Designing an antibody against a ferredoxin-type protein

The target is a 4Fe-4S ferredoxin-type domain-containing protein from Candidatus Schekmanbacteria.

Target sequence: MEAIPVKQTQIAILEDNCVGCGECVKYCPMSVFEVVNRKAVPIDQDICLECGTCIRNCPEKAIRIAGLDEEGITIKEQSHITH

Starting antibody Fv, with heavy and light chains each numbered sequentially: VH: QVQLPESGPRLVKPSETLSLTCSVSGESSLFRRYNWTWIRQHPGKGLEWIGNIIGNRFTNYSPSLKTRLTISIDTSKNQFYLRLNSATAADTAVYYCARKGGYRRRKRGSYYLTVVWGQGTTVTVSS VL: DIVMTQSPLSLPVTPGEPASISCRSSQSLLVYNGYNFVDWYLQKPGQSPQLLIYLNSYRASGVPDRFSGSGSGTYFTLKISRVEAEDVGVYYCMQKLYIPHTFGQGTKVEIK

This is the structural model for those sequences.
Amino acid sequence: MEAIPVKQTQIAILEDNCVGCGECVKYCPMSVFEVVNRKAVPIDQDICLECGTCIRNCPEKAIRIAGLDEEGITIKEQSHITH
Amino acid sequence: QVQLPESGPRLVKPSETLSLTCSVSGESSLFRRYNWTWIRQHPGKGLEWIGNIIGNRFTNYSPSLKTRLTISIDTSKNQFYLRLNSATAADTAVYYCARKGGYRRRKRGSYYLTVVWGQGTTVTVSS
Amino acid sequence: DIVMTQSPLSLPVTPGEPASISCRSSQSLLVYNGYNFVDWYLQKPGQSPQLLIYLNSYRASGVPDRFSGSGSGTYFTLKISRVEAEDVGVYYCMQKLYIPHTFGQGTKVEIK
């Protein structure tokens, strides 16, 4: 039996934007979200694999994940270029 | 151990509704975090994902079945359901329910994924 | 829908020999942090499917270490290092990154 390392993914819900539609619940392959009081809640950030699917499928653009851009793509430093 | 027996009529006439129940036993609750899934397998063919229900209310349906398909859950009975309207012979298959997602911690720093399948129930759609 | 294409569809094997099954997806299943959202299932004769490999390379509970998954992006391989008689059945890859989730056509493994 092989196990996946826990990753403390930091997920933020922009509550002013979120309307509780549940698209993030439907599309998250790791079942990280639920809807409570008409707002999305990340109920288990430990199992998030940072795929960005929730960001791309949120119609109100209400989800931010540390390390991902607004398109749900990993932010990486460019190779250093010396002048 | 979690078990997921499927039940319902095994013979359905064309144009009628195919209705199945997945009963969940062996654990104390249908927790909102699980992905409760229906999958079918036509005679001599492969597996086809049908749809799911997550968070006890949010559903995804296969586009080919979407207009005829309803998946629902009753947490008080520990059951979830498949209804497929306007059945045709093409709906003849073995139907499986499955519990997907959820994790079990091996230890604080790791987890693993589980999938539990029912034993399957054969539904024939025939005149 | 994401198409999962398996090859071969029929795989006669001799016990003790290695076996390999490939699966190609119509879109990448790799997320940037290195995970590939493909699972492998085995359906033994007369049984429900059972999970073998999740997220491409992680063996499920109770799965012998002769089973391994590899590949990345759009091309994935399930390998059995030494086939045993109990390994017969139909193997399926499945992607779970996109809705609807989709299976490959299956590879029937049988003793020749």

All structures and binding outcomes here are computed predictions, and none comes from an assay.

The first mutant combines heavy T59Q in CDR-H2 with light Y58N in CDR-L2. The threonine only grazes target K26, while the tyrosine packs against target E2, A3 and I4. Predicted binding is weaker than for the parent, meaning the best design so far. Glutamine still grazes the lysine, but asparagine hardly reaches its neighbours, so the missing ring is the likelier cause.

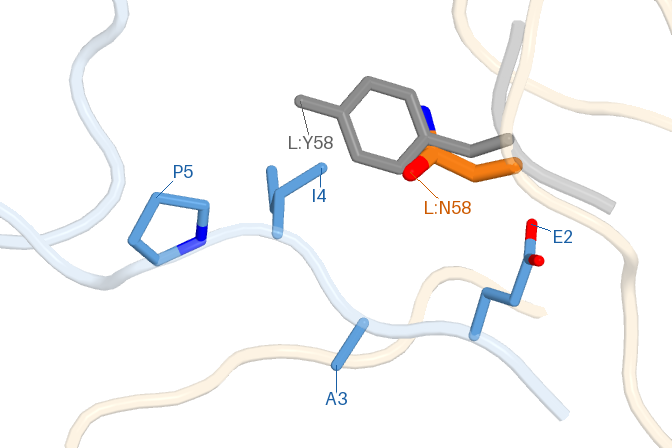
Light Y58N beside target E2, A3, I4 and P5, with the old side chain gray, the new one orange and target residues blue. Each close-up shows one of several predicted models, with close polar atoms joined by dashes; the text counts only contacts that most of the models share.

Heavy I54F alters a CDR-H2 residue resting on target V25 and K26, and heavy G109K a CDR-H3 residue whose backbone bonds to that of target V6. This mutant underperforms badly in silico. Lysine keeps the backbone bond, but phenylalanine misses target K26, as does nearby heavy F58. Heavy Y111 also loses packing on target I4 and V6, suggesting that both patches are disturbed.

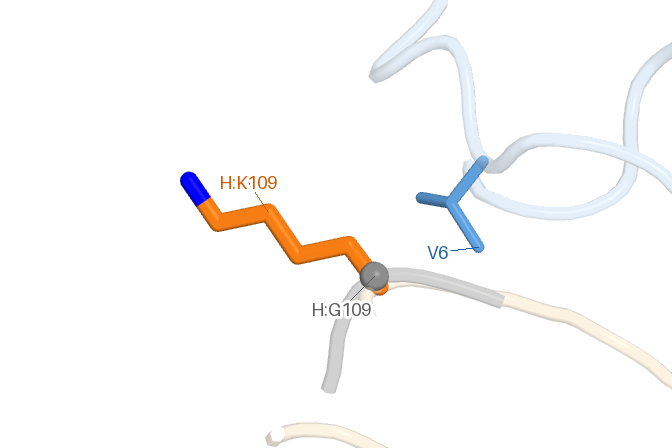
Heavy G109K beside target V6.

Next come heavy R33Y, light L55Q and light K96S. The CDR-L2 leucine covers target I4 and L49, whereas the arginine skims target S31 and I43 and the lysine skims P29. Predicted binding is much weaker. Tyrosine gains packing on target I43, but glutamine gives up L49, and CDR-H3 loses contacts too. A polar amide may suit this hydrophobic patch poorly.

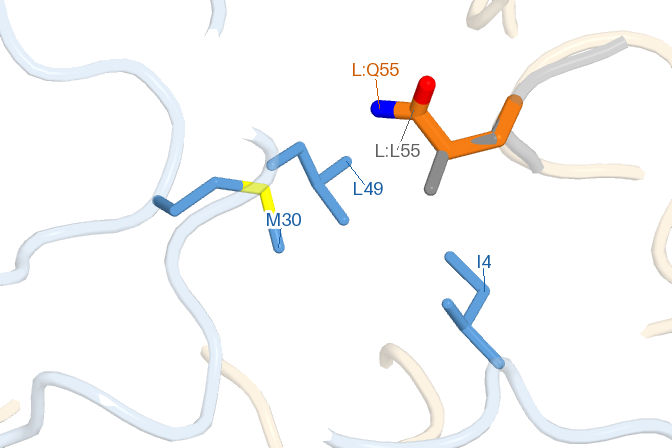
Light L55Q with target I4, M30 and L49.

Heavy S110Y and Y111F in CDR-H3 accompany light V31T in CDR-L1. The serine brushes target A3 through V6, and the valine rests on target C51. Heavy Y111 packs against target I4, V6, M30 and I47 and bonds to the backbones of I4 and I47. The mutant outperforms in silico and becomes the parent. Heavy Y110 now lies on target A3, I4 and P5. Heavy F111 loses the target I47 bond and V6 packing but adds D46 and L49, while threonine keeps C51. Broader packing plausibly explains the gain, though no edit is isolated.

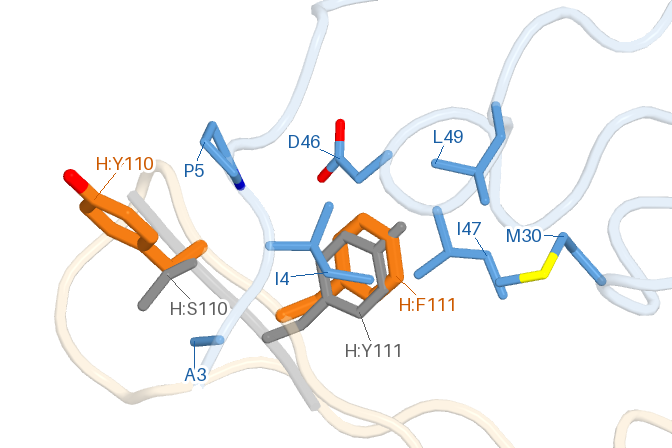
Heavy Y111F and S110Y among target A3, I4, P5, M30, D46, I47 and L49.

Another mutant joins heavy R32S and N35W in CDR-H1 to light Y32R. In the parent, the arginine forms a salt bridge with target E34, the asparagine grazes S31, and the tyrosine meets I73. Predicted binding weakens. Light R32 bridges to target E50 and bonds to the G67 backbone, but serine has no stable contact and tryptophan only skims the surface. The gains may not repay the lost bridge.

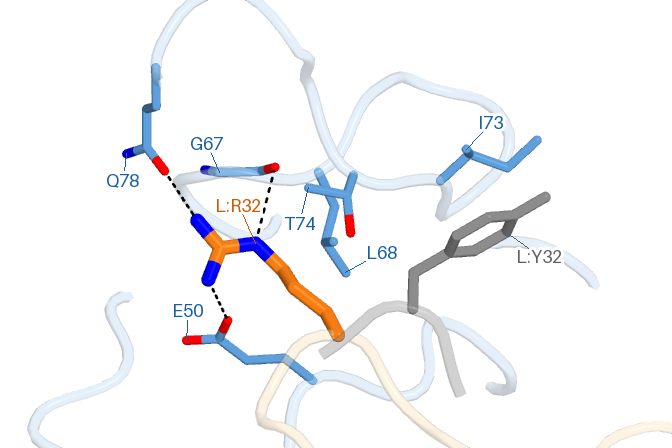
Light Y32R with target E50, G67, L68, I73, T74 and Q78.

Heavy G102H fills a CDR-H3 position with no stable contact, while light Y58R replaces the ring on target E2, A3 and I4. Predicted binding is essentially unchanged, and the parent stays. Histidine bonds to target D44 and meets I47; arginine keeps E2 and I4 and bonds to the A3 backbone. Packing lost by heavy F111 and light Y35 may offset these additions.

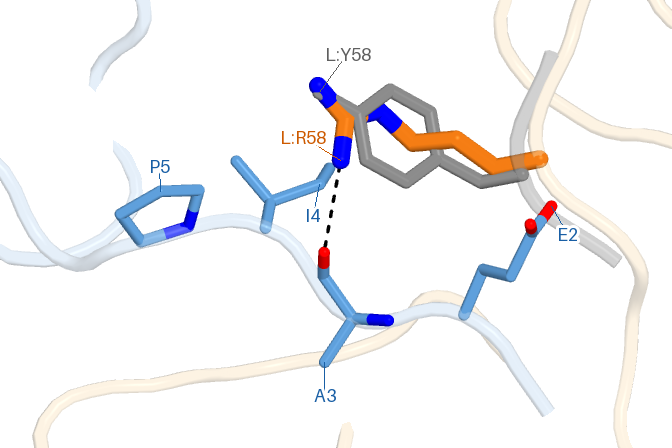
Light Y58R beside target E2, A3, I4 and P5.

Light F37Y in CDR-L1 comes with light R59I and A60L in CDR-L2. The phenylalanine sits among target P29, M30, L49 and C51, the arginine holds target E2 through backbone bonds and a salt bridge, and the alanine brushes M1. The mutant underperforms by a wide margin in silico. Its complex cannot be modelled reliably, so the new contacts are unknown. A hydroxyl in a nonpolar pocket and loss of the charge pair are both possible causes.

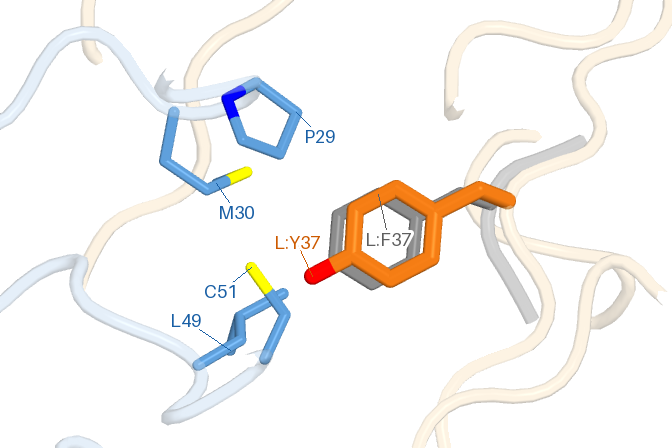
Light F37Y laid onto the parent's pose, with target P29, M30, L49 and C51.

Heavy G102H returns with heavy Y110H, which changes the ring lying on target A3, I4 and P5. Predicted binding is stronger, and both edits are carried forward. Heavy H110 preserves those contacts, and heavy H102 packs against target I47. The added packing or a better fit of the smaller ring could be responsible.

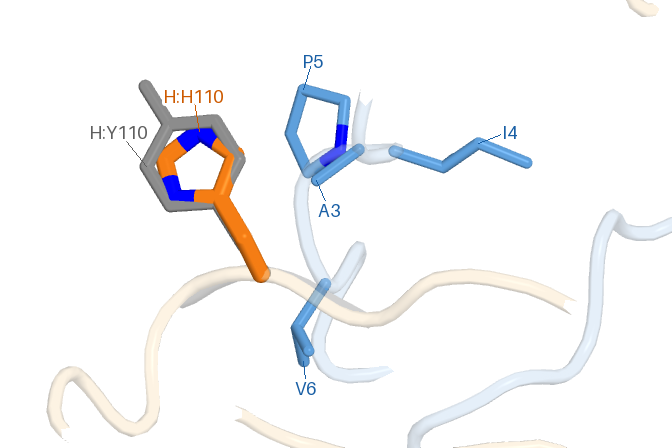
Heavy Y110H against target A3, I4, P5 and V6.

Also in CDR-H3, heavy Y103E changes a residue now without a stable contact, and heavy G109R changes the backbone partner of target V6. The pair outperforms in silico, giving a new parent. Glutamate stays clear of the target and arginine retains the backbone bond, so the contacts do not explain the gain. Since a long cation is tolerated here, heavy I54F looks a likelier cause of the earlier loss than G109K.

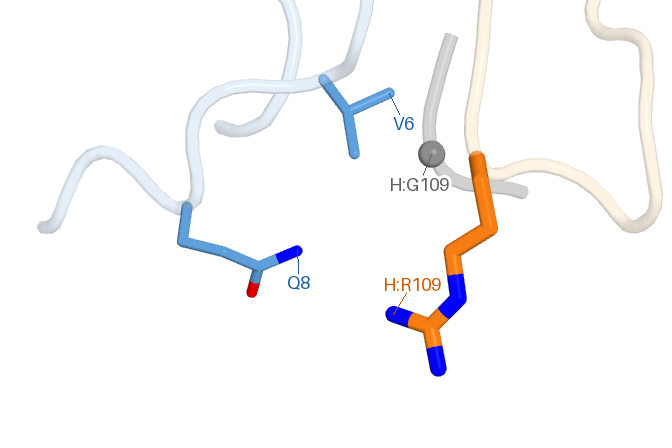
Heavy G109R near target V6 and Q8.

Heavy L113I in CDR-H3 is tried with light R59F and A60P. The leucine rests on target M30, the arginine grips E2, and the alanine lies at the edge of M1. Here predicted binding is weaker. Isoleucine scarcely reaches target M30, phenylalanine makes none of the bonds to E2, and proline has no lasting contact. The lost charge probably matters, and proline may also reshape the loop.

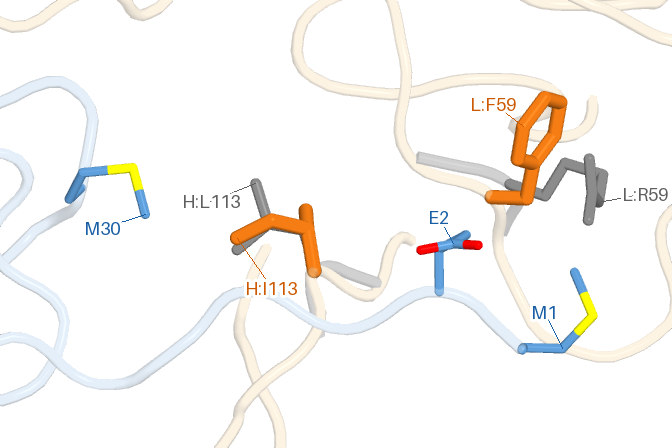
Light R59F and heavy L113I with target M1, E2 and M30.

The next mutant carries heavy F58A, light T31L and light Y54D. The CDR-H2 phenylalanine spans target G22, V25, K26 and V35, and the threonine touches C51. The framework tyrosine bonds to the target E2 backbone and leans on I4. In silico, the mutant greatly underperforms. Leucine keeps target C51, but alanine retains only V25 and aspartate merely grazes I4. Removing two well-packed rings is the likely cost.

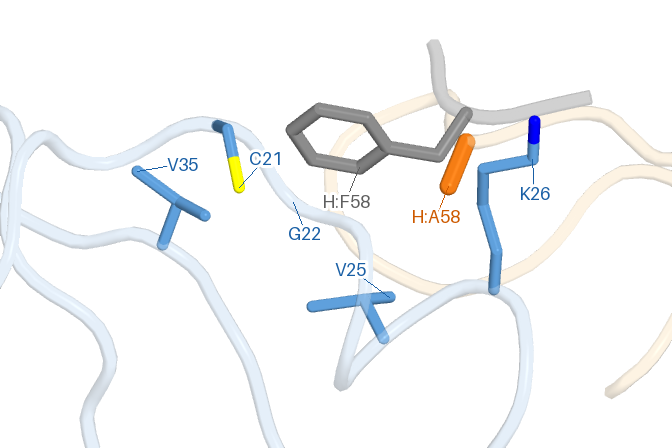
Heavy F58A facing target C21, G22, V25, K26 and V35.

Heavy F111I, light Y32N and light R59K follow. In this parent the phenylalanine packs against target I4, V6, M30 and I47, the tyrosine meets T74, and the arginine pairs with E2. Predicted binding comes out weaker. Asparagine gains hydrogen bonds to target E50, C51, G72 and T74, but isoleucine loses packing on I4 and M30 while keeping its backbone bond. Lysine hardly reaches target E2, which suggests that positive charge alone cannot stand in for this arginine.

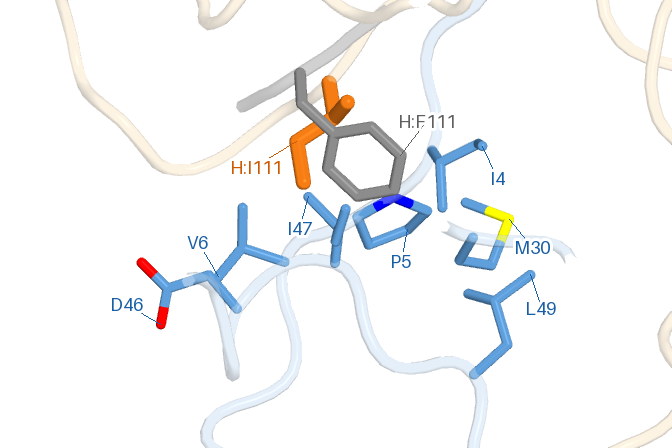
Heavy F111I among target I4, P5, V6, M30, D46, I47 and L49.

Heavy N60P in CDR-H2 joins light Y54L and Y58H. The asparagine bonds to the backbone of target K26, and both tyrosines engage target E2 and I4. The result is far weaker predicted binding. Proline touches target K26 without the bond, leucine loses steady contact, and histidine keeps only I4. Neither proline nor leucine has a side chain that can donate a hydrogen bond, which may explain much of the drop.

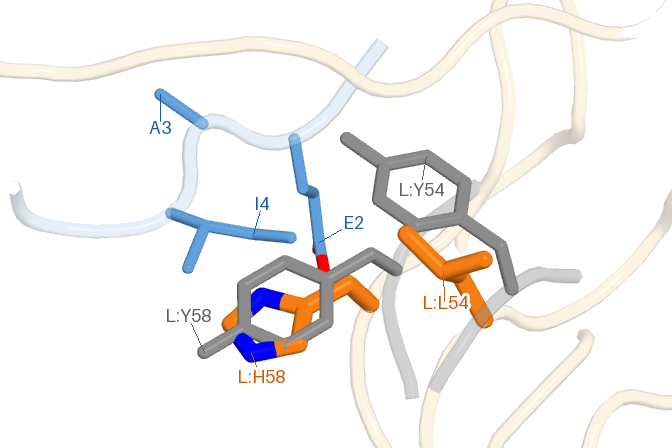
Light Y58H and Y54L beside target E2, A3 and I4.

Light S57K and Y58R change adjacent CDR-L2 residues, a serine skimming target E2 and the tyrosine lying on E2 and I4. The mutant is about level with the parent in silico and is not kept. Lysine forms no salt bridge, while arginine preserves the packing and bonds to the target A3 backbone, apparently an even trade.

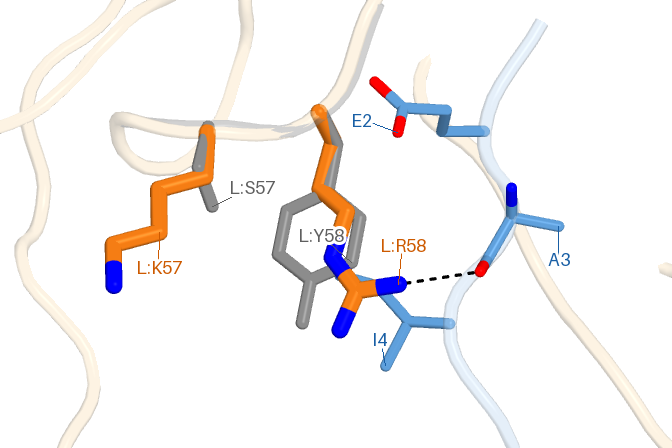
Light Y58R and S57K near target E2, A3 and I4.

Heavy R104K is combined with light T31D and Y35A. The CDR-H3 arginine bridges to target D44 and D46; in CDR-L1, the threonine touches target C51 and the tyrosine covers I4 and L49. Predicted binding is sharply weaker. No trustworthy complex emerges, so any reason is conjecture: alanine may leave a cavity, aspartate may be repelled by nearby target E50, or lysine may fail to span both acids.

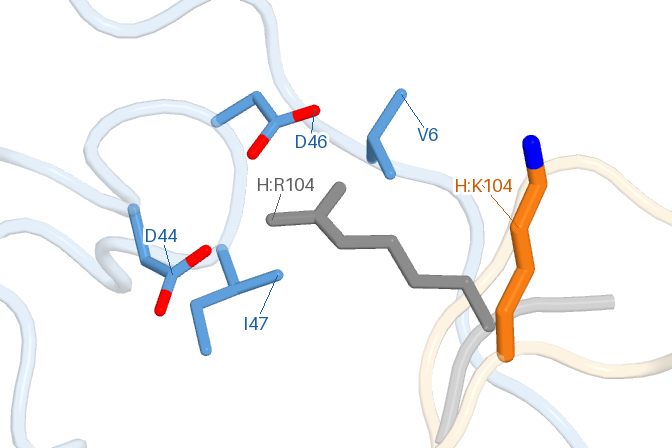
Heavy R104K laid onto the parent's pose, with target V6, D44, D46 and I47.

Heavy N56S, at a CDR-H2 position without stable contact, is paired with light Y58R, again replacing the ring on target E2 and I4. Predicted binding holds about steady, and the parent is retained. Serine remains out of contact and arginine repeats its packing and its bond to the target A3 backbone, so both edits seem neutral.

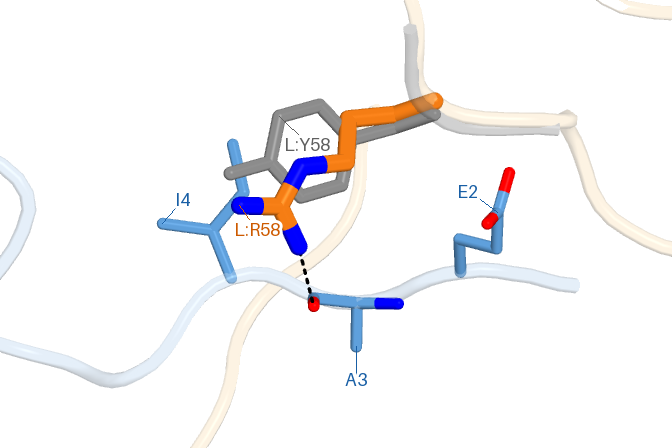
Light Y58R against target E2, A3 and I4.

The best design carries heavy G102H, Y103E, G109R, S110H and Y111F with light V31T. Its predicted binding is far stronger than that of the starting antibody, and its interface is modelled with confidence.

Final sequence: VH: QVQLPESGPRLVKPSETLSLTCSVSGESSLFRRYNWTWIRQHPGKGLEWIGNIIGNRFTNYSPSLKTRLTISIDTSKNQFYLRLNSATAADTAVYYCARKGHERRRKRRHFYLTVVWGQGTTVTVSS VL: DIVMTQSPLSLPVTPGEPASISCRSSQSLLTYNGYNFVDWYLQKPGQSPQLLIYLNSYRASGVPDRFSGSGSGTYFTLKISRVEAEDVGVYYCMQKLYIPHTFGQGTKVEIK

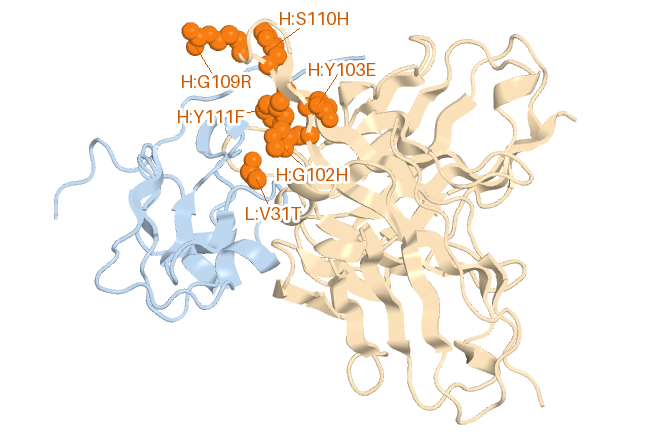
The final complex, with the target pale blue, the antibody pale orange and side chains that differ from the start as orange spheres.

The predictions favor a binder that follows the target's N-terminal segment and covers the hydrophobic patch of I4, M30, I47 and L49. Heavy 109 and 111 supply backbone bonds, heavy 110 prefers a ring such as histidine, and heavy 111 an aromatic side chain. Heavy L113 and light Y35, F37 and L55 complete the cover. Heavy H102, E103 and R109 and light T31 belong to favored combinations, though none is tested alone.

Around that core, the predictions favor light R59 and Y54 at target E2, tyrosine or arginine at light 58, and heavy I54, F58 and N60 around target V25 and K26. They also favor keeping heavy R32 opposite target E34 and heavy R104 opposite target D44 and D46. They disfavor mutants that trade packed rings for small side chains, put polar groups on the hydrophobic patch or give up existing salt bridges, even when new bonds appear at the rim.